The starting design is an 82-residue minibinder that lays its second and third helices along a largely helical surface of its target, Protein FAM33A.

Target sequence: MAERHHQAVDEVLKVLGKASRDLAVVQRHLDLEFQRSYPDHANPCKIVARIKKIQEELVSLKELCRELLAEKQDLIDKARTILVGQRSSLQRLLASSGLPPLSESDDIAYTNLNQVILFFFTVSPR

Starting design: MKKEENEELTEEQKEILDELVEHKESTKENKDYLTEIMYKAAKLSGKSPDKEFSKESIKKKVDKAMEGYVGKELKKVFKVLK

Backbone model:
Amino acid sequence: MAERHHQAVDEVLKVLGKASRDLAVVQRHLDLEFQRSYPDHANPCKIVARIKKIQEELVSLKELCRELLAEKQDLIDKARTILVGQRSSLQRLLASSGLPPLSESDDIAYTNLNQVILFFFTVSPR
Amino acid sequence: MKKEENEELTEEQKEILDELVEHKESTKENKDYLTEIMYKAAKLSGKSPDKEFSKESIKKKVDKAMEGYVGKELKKVFKVLK
């Protein structure tokens, strides 16, 4: 089952990675211009400072995205644990009652329930 | 279904009833946990917390799915207790 549907977070990580690379290219070009030209420090210095701040924020956002991915995986694992426990409890109840164990058709219903739950971990289409 | 204490439940019937009560309580807790998990998962996945993905709508889907999964088997257990 594709329980690791992290499409929205994966897309954000992609965008942040590209932004970081683009900013590094801009910073390198600004450094070269600063070194070659007579200093007009007001604009280049402000741009460098903004780039550095953006880079720091990108690091913080990457850590937040990693935390969100871990939380998503933890939620998936908790849901699976609940479903496995529910199935086990039902099996015990049937056994104690002298009834036959869950059939293959009951496994299909369990699979459908699991698929409904995993749907909520996917990115919403627009 | 009501059973009075003086109707002499067998030890097997008492055990089944205890398991049924435990299962019912666990199912109620699991429905609540699943509802909260699915609500949080929908928010993490960028889904709007209204209409289809409100807590109430999610609870309704969880209730329906759980009844479809366990309801048939619970009816069989109730027949054994009669």

The binder's second helix runs along the target from Ser97 to Glu71. The following loop meets target residues around Phe120, and the third helix returns past the target's Leu113, Leu90 and Leu99. Every structure and binding outcome here comes from computation, not experiment. Each design edits the reference, meaning the best binder so far.

## Design 1

Binder Met38 touches target Val116, Ile117 and Phe120; Lys47 hydrogen-bonds to target Phe119 and Thr122; Asp50 has no steady partner; Tyr69 meets target Arg87, Ala109 and Tyr110. Does binding get better or worse with M38L/K47R/D50E/Y69F?

Prediction: Much better, most likely, and this becomes the reference. Phe69 adds target Gln86, Leu90, Leu102 and Leu113, suggesting that a ring without a hydroxyl settles better among leucines. Arg47 keeps the hydrogen bonds and adds packing against target Phe119, Leu38 loses target Val116, and Glu50 stays free. No edit can take sole credit.

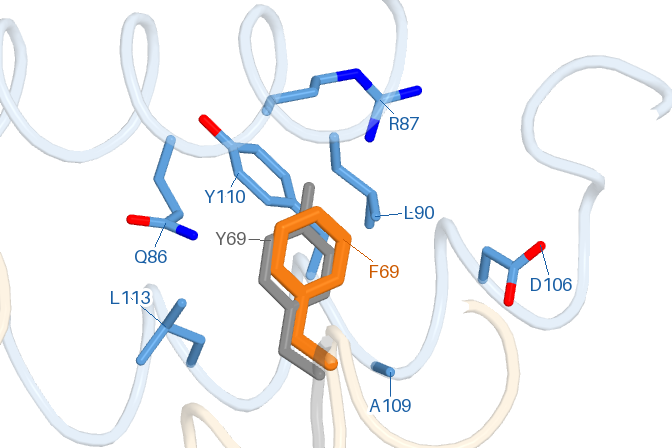
Y69F, with the old side chain gray, the new orange, and target residues including Leu90, Tyr110 and Leu113 blue. In every panel, a dashed line is a polar contact in that particular model; the discussion ignores those that don't recur across predictions.

## Design 2

On the binder's third helix, Ala65 touches target Leu113, and Phe69 fills the neighboring leucine-lined pocket. Which binds more strongly, A65F/F69Y or the reference?

Prediction: The reference, by a wide computed margin. Phe65 gains no partners. Tyr69 hydrogen-bonds to the backbone of target Asp106 but leaves the leucines, perhaps drawn by its hydroxyl or crowded by Phe65.

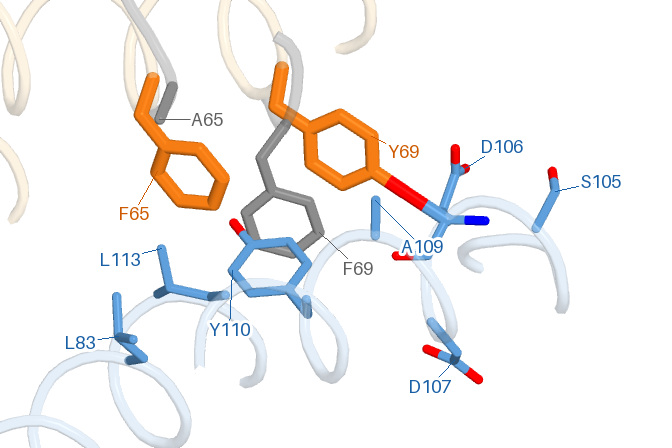
A65F/F69Y beside target Asp106, Tyr110 and Leu113.

## Design 3

Binder Glu19 grazes target Leu93 and Ser96, and Leu44 rests against target Glu71 and Lys72. In the loop, Arg47 bonds to the target backbone and Phe53 meets target Phe119 and Phe120. Is E19D/L44R/R47M/F53W favorable for binding?

Prediction: No, it is expected to be strongly unfavorable. Asp19 hydrogen-bonds to target Ser96, Arg44 forms a salt bridge with target Glu71, and Trp53 keeps its partners. However, binder Met47 cannot make arginine's hydrogen bonds, and Ser45 loses its bond to target Phe120, which probably loosens the loop.

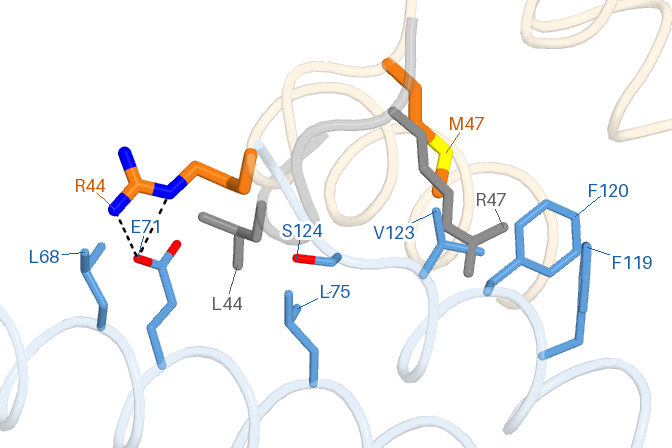
L44R/R47M near target Glu71, Phe119 and Val123.

## Design 4

Binder Ile37 lies against target Leu75, Lys78 and Ala79, and Val77 against target Leu93, while Leu44 and Arg47 hold the loop end of the interface. Does I37W/L44Y/R47F/V77S improve or worsen binding?

Prediction: Binding is most likely much worse. No reliable bound arrangement emerges, so contacts cannot explain the result. Crowding by tryptophan and the loss of arginine's hydrogen bonds are possibilities.

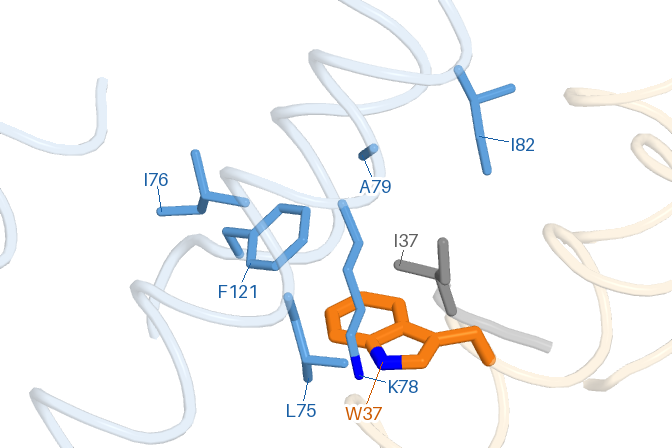
I37W, overlaid on the reference pose, near target Leu75, Lys78 and Ala79.

## Design 5

Binder Tyr33, Ala65 and Val70 touch target Ile82, Leu113 and Leu90 respectively, and Leu74 brushes target Leu93. How does Y33F/A65F/V70Y/L74Y rank against the reference?

Prediction: The reference is modelled to bind far more strongly. The variant's placement is uncertain, though the added rings may be too bulky for the third helix's binding face.

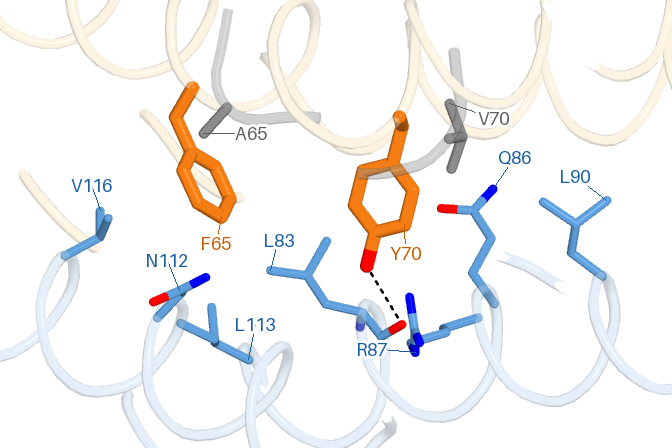
A65F/V70Y with target Gln86, Leu90 and Leu113.

## Design 6

Binder Ala41 sits against target Phe120 and Phe121, Leu44 against target Glu71 and Lys72, and Val80 against target Leu99; Leu74 is peripheral. Is A41L/L44I/L74M/V80I a favorable change?

Prediction: No, it is computed to be unfavorable. Leu41 trades the phenylalanines for target Lys72, Leu75 and Ile76, and Ile44 keeps only target Glu71. Met74 makes no lasting contact, while Ile80 adds target Ser97. The rearranged packing near the loop may be the cost.

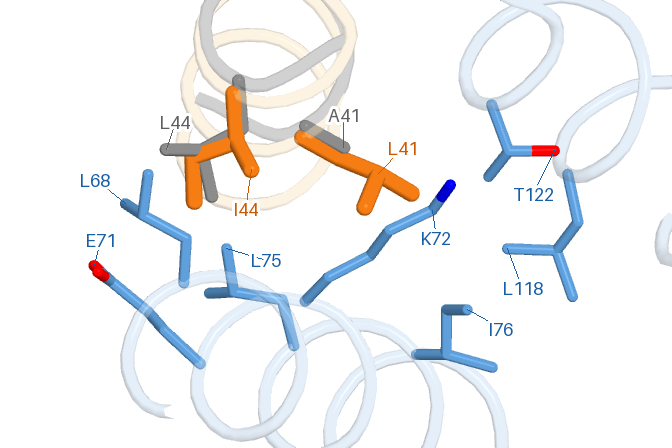
A41L/L44I among target Glu71, Lys72, Leu75 and Ile76.

## Design 7

Binder Ser45 and Arg47 hydrogen-bond to the target backbone around Thr122, Leu44 touches target Glu71, and Phe69 occupies its pocket. Is binding better or worse with L44E/S45A/R47L/F69I?

Prediction: Probably far worse, with no dependable model of the complex. The edits remove hydrogen-bonding groups and the pocket's ring, and put an acid near target Glu71; any of these could contribute.

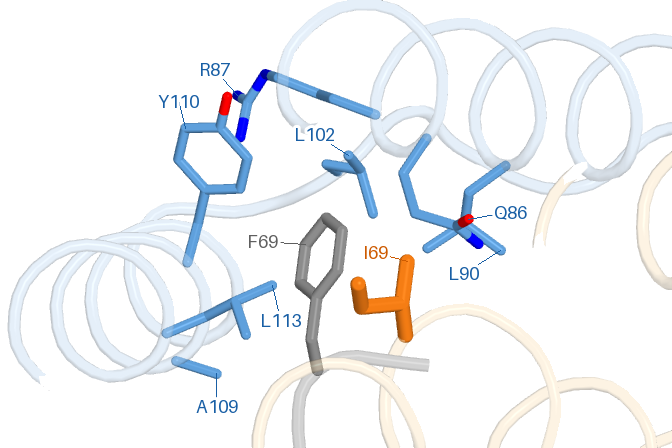
F69I, overlaid on the reference pose, among target Leu90, Leu102 and Tyr110.

## Design 8

Binder Asn30 touches target Ile82 and hydrogen-bonds to target Gln86. Farther along the helix, Leu44 meets target Glu71 and Lys72. Which is stronger, N30Q/L44H or the reference?

Prediction: The reference is expected to be much stronger. The variant cannot be placed with confidence, leaving the cause open. Glutamine's extra length might spoil the hydrogen bond's geometry.

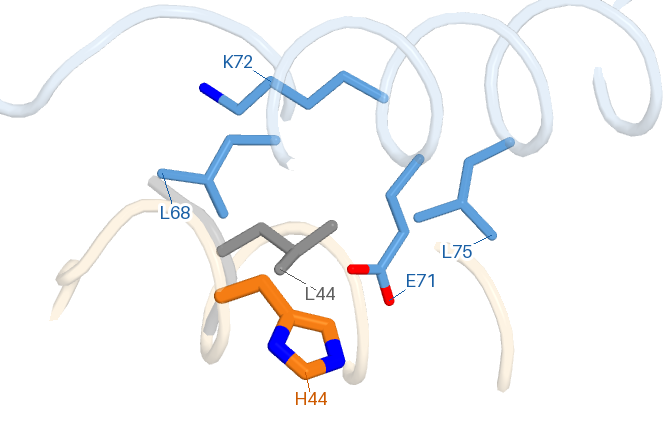
L44H, overlaid on the reference pose, beside target Glu71 and Lys72.

## Design 9

Binder Ala65 and Phe69 share target Leu113, and the ring also reaches target Leu90, Leu102 and Tyr110. Does A65L/F69M favor binding?

Prediction: No, modelled binding weakens. Leu65 finds target Leu83, Asn112 and Val116, but Met69 retains only target Ala109. A flexible chain seems a poor substitute for the broad ring, even though both are hydrophobic.

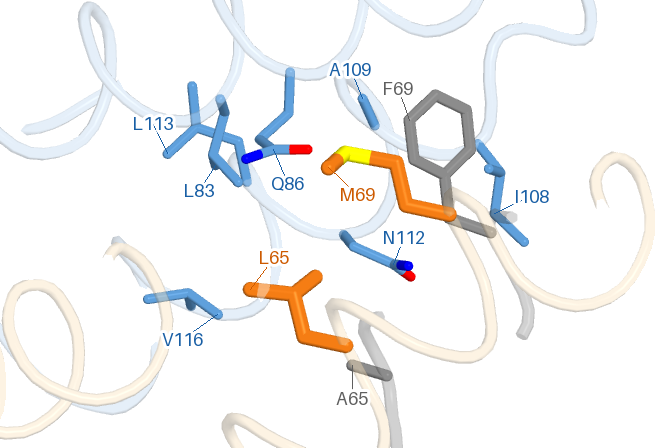
A65L/F69M near target Leu83, Ala109 and Val116.

## Design 10

Binder Leu38 nestles against target Ile117 and Phe120, and Lys61 only skims the latter. Does binding strengthen or weaken with L38F/K61Q?

Prediction: It most likely weakens a great deal. Phe38 keeps the same partners and Gln61 remains marginal, so their own contacts explain little. Elsewhere, polar contacts appear, but packing is lost at binder Thr27, Leu34 and Arg47, hinting that the larger ring shifts the helix.

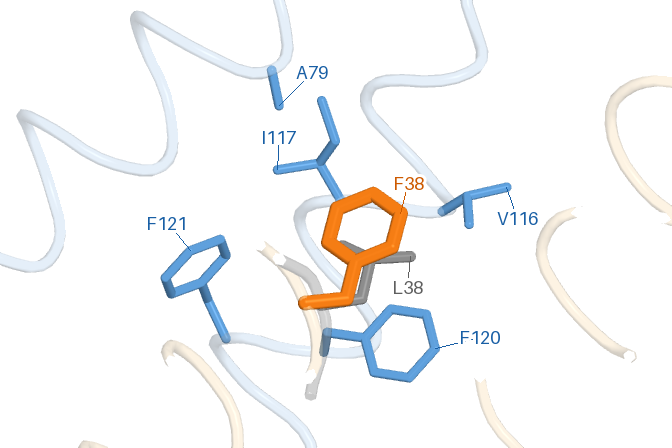
L38F with target Ile117, Phe120 and Phe121.

## Design 11

Binder Ile37 covers target Leu75, Lys78 and Ala79, while Phe69 lies between target Leu90 and Tyr110. Where does I37T/F69K rank against the reference?

Prediction: Far below it in computed binding, and without a trustworthy bound structure. Both edits bring polarity to largely greasy sites, and burying lysine's charge would probably be costly.

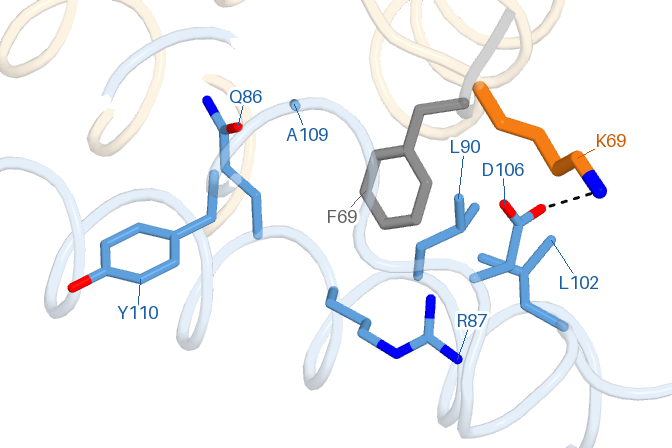
F69K among target Arg87, Leu90 and Tyr110.

## Design 12

Binder Tyr33 touches target Ile82, and Leu34 spans target Ala79, Ile82 and Ile117. Binder Phe53 and, faintly, Lys61 meet target Phe120. Is Y33I/L34A/F53W/K61R favorable?

Prediction: No, it is modelled as very unfavorable. How it would dock is unclear, although shortening Leu34 could leave a cavity between hydrophobic surfaces.

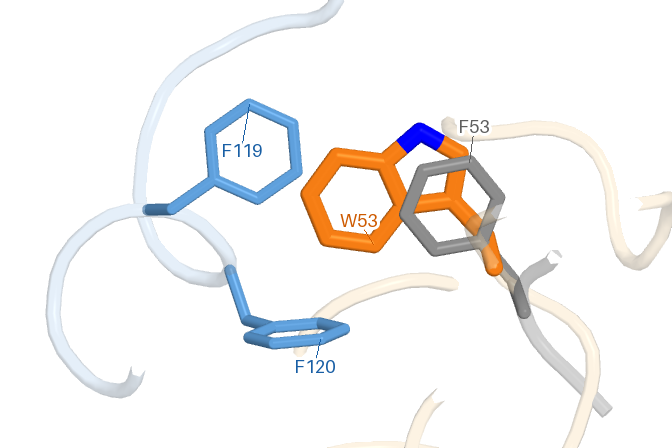
F53W, overlaid on the reference pose, beside target Phe119 and Phe120.

## Design 13

Binder Leu34, Leu44 and Val80 contact target Ile82, Glu71 and Leu99 respectively, and Ser45 bonds to the backbone of target Phe120 and Thr122. Does binding improve or decline with L34R/L44V/S45L/V80L?

Prediction: It most likely declines sharply, and no convincing pose is found. Arg34 would carry charge into a nonpolar patch, and Leu45 lacks serine's hydroxyl, so both are suspects.

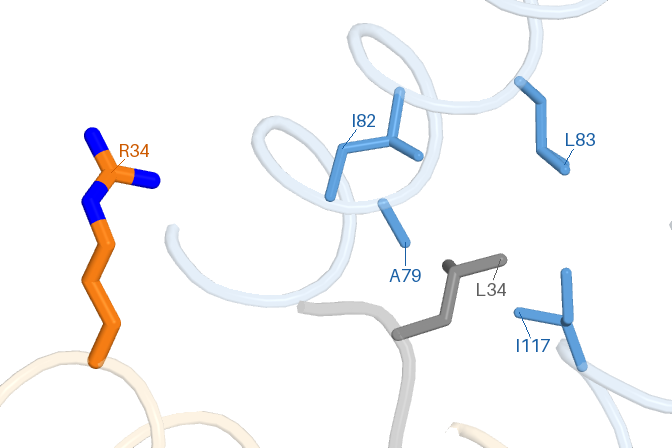
L34R, overlaid on the reference pose, near target Ala79, Ile82 and Ile117.

## Design 14

At the end of the binder's second helix, Leu44 covers target Glu71 and Lys72, beside Ser45's bonds to the target backbone. Which binds more strongly, L44A/S45L or the reference?

Prediction: The reference, by a large modelled margin. Ala44 scarcely reaches target Leu68, and Leu45 exchanges hydrogen bonds for contact with target Phe121. That contact and gains at binder Arg47 and Val80 apparently cannot repay the losses.

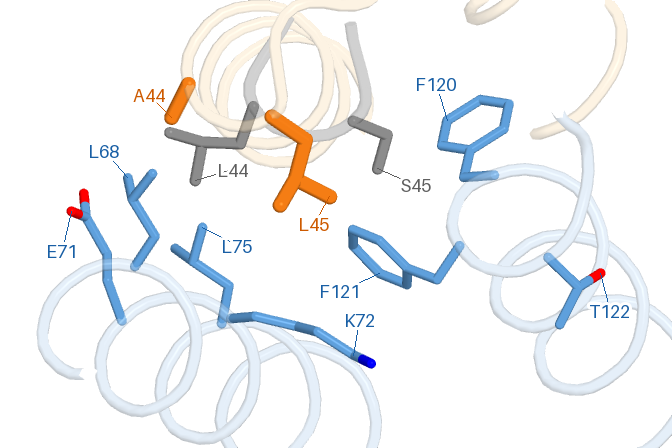
L44A/S45L near target Leu68, Glu71 and Phe121.

## Design 15

Binder Tyr33, Ile37 and Phe69 cover target Ile82, Leu75 and the leucine-lined pocket respectively. Binder Glu73 lies against target Leu90, Leu94, Leu102 and Asp106. Is Y33R/I37A/F69L/E73G favorable?

Prediction: No, expected binding falls steeply. Arg33 keeps target Ile82, but Ala37 and Gly73 hardly reach the target, and Leu69 loses partners including target Ala109 and Leu113. Reduced packing is the likely cause.

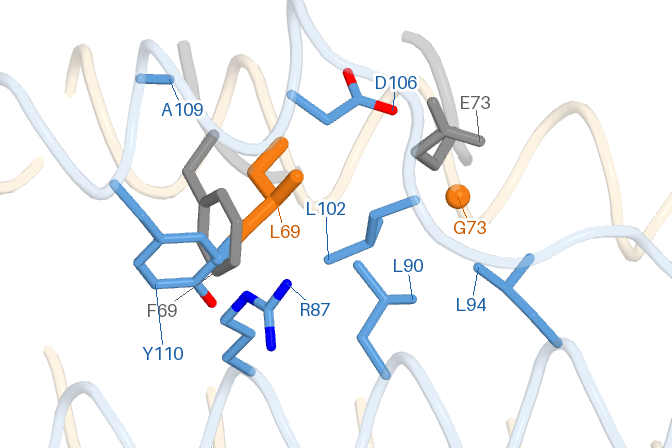
F69L/E73G among target Leu90, Leu94, Leu102 and Asp106.

## Design 16

Binder Glu19 lightly touches target Leu93 and Ser96, while Glu73 sits among target leucines and close to target Asp106. Does binding get better or worse with E19M/E73S?

Prediction: Better, most likely, and this becomes the reference. Met19 settles against target Leu93 and Ser96. Ser73 keeps target Leu90 and Leu94 without placing a negative charge beside Asp106, and binder Met66 gains target Leu113. Added hydrophobic contact and relieved repulsion may both help.

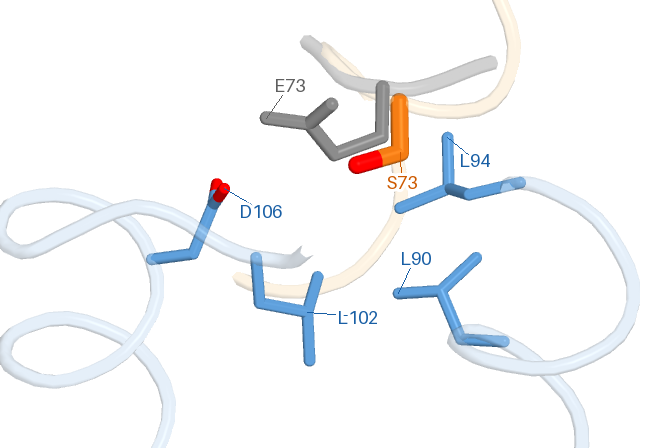
E73S with target Leu90, Leu94, Leu102 and Asp106.

## Design 17

Binder Lys40 leans on target Leu75, and Ala41 on target Phe120 and Phe121. Which is stronger, K40E/A41Q or the reference?

Prediction: Neither; their computed binding looks equivalent, so the reference stays. Glu40 and Gln41 keep the same partners, although binder Leu44 loses target Lys72. Position 40 may contribute through its carbon chain more than its charge.

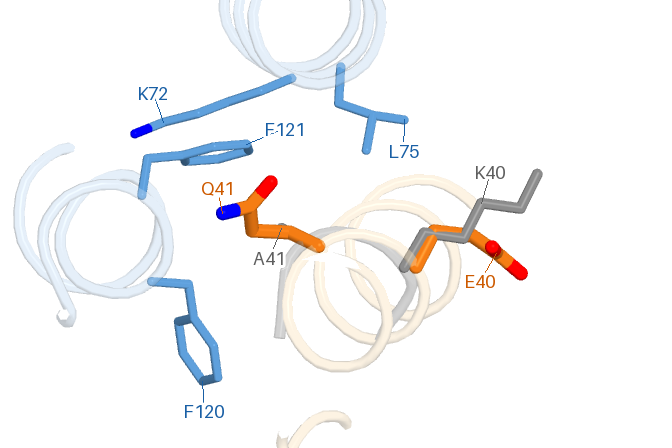
K40E/A41Q near target Leu75, Phe120 and Phe121.

## What the target wants

The best overall is Design 16, which carries E19M/M38L/K47R/D50E/Y69F/E73S and is predicted to bind far better than the start.

Final design: MKKEENEELTEEQKEILDMLVEHKESTKENKDYLTEILYKAAKLSGRSPEKEFSKESIKKKVDKAMEGFVGKSLKKVFKVLK

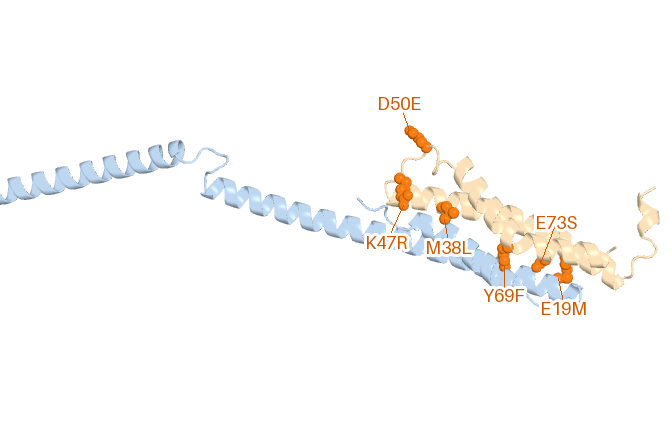
The final complex, with the target pale blue, the binder pale orange and side chains that differ from the start as orange spheres.

The predictions favor a long hydrophobic face secured by hydrogen bonds, although every design combines edits, so individual roles remain inferences. The best-supported preference is phenylalanine at binder position 69, among target Leu90, Leu102, Tyr110 and Leu113: every design replacing it fares worse. Binder positions 34, 37, 38 and 44 appear to suit medium-sized aliphatic side chains, with Phe53 covering target Phe119 and Phe120.

Polar binder residues supply the anchors: His23, Thr27 and Asn30 bond to target Gln86, and Arg47 to the backbone of target Thr122. Binder Ser45 also seems worth keeping, though its bonds are absent from the final model. Methionine at 19 and serine at 73 are favored together over glutamates, while positions 40 and 41 allow some variation.

The predictions argue against adding aromatic bulk at binder positions 37, 38, 65 or 70, burying charge at 34 or 69, trimming packing residues to alanine or glycine, and removing the hydrogen-bonding groups at 45 and 47.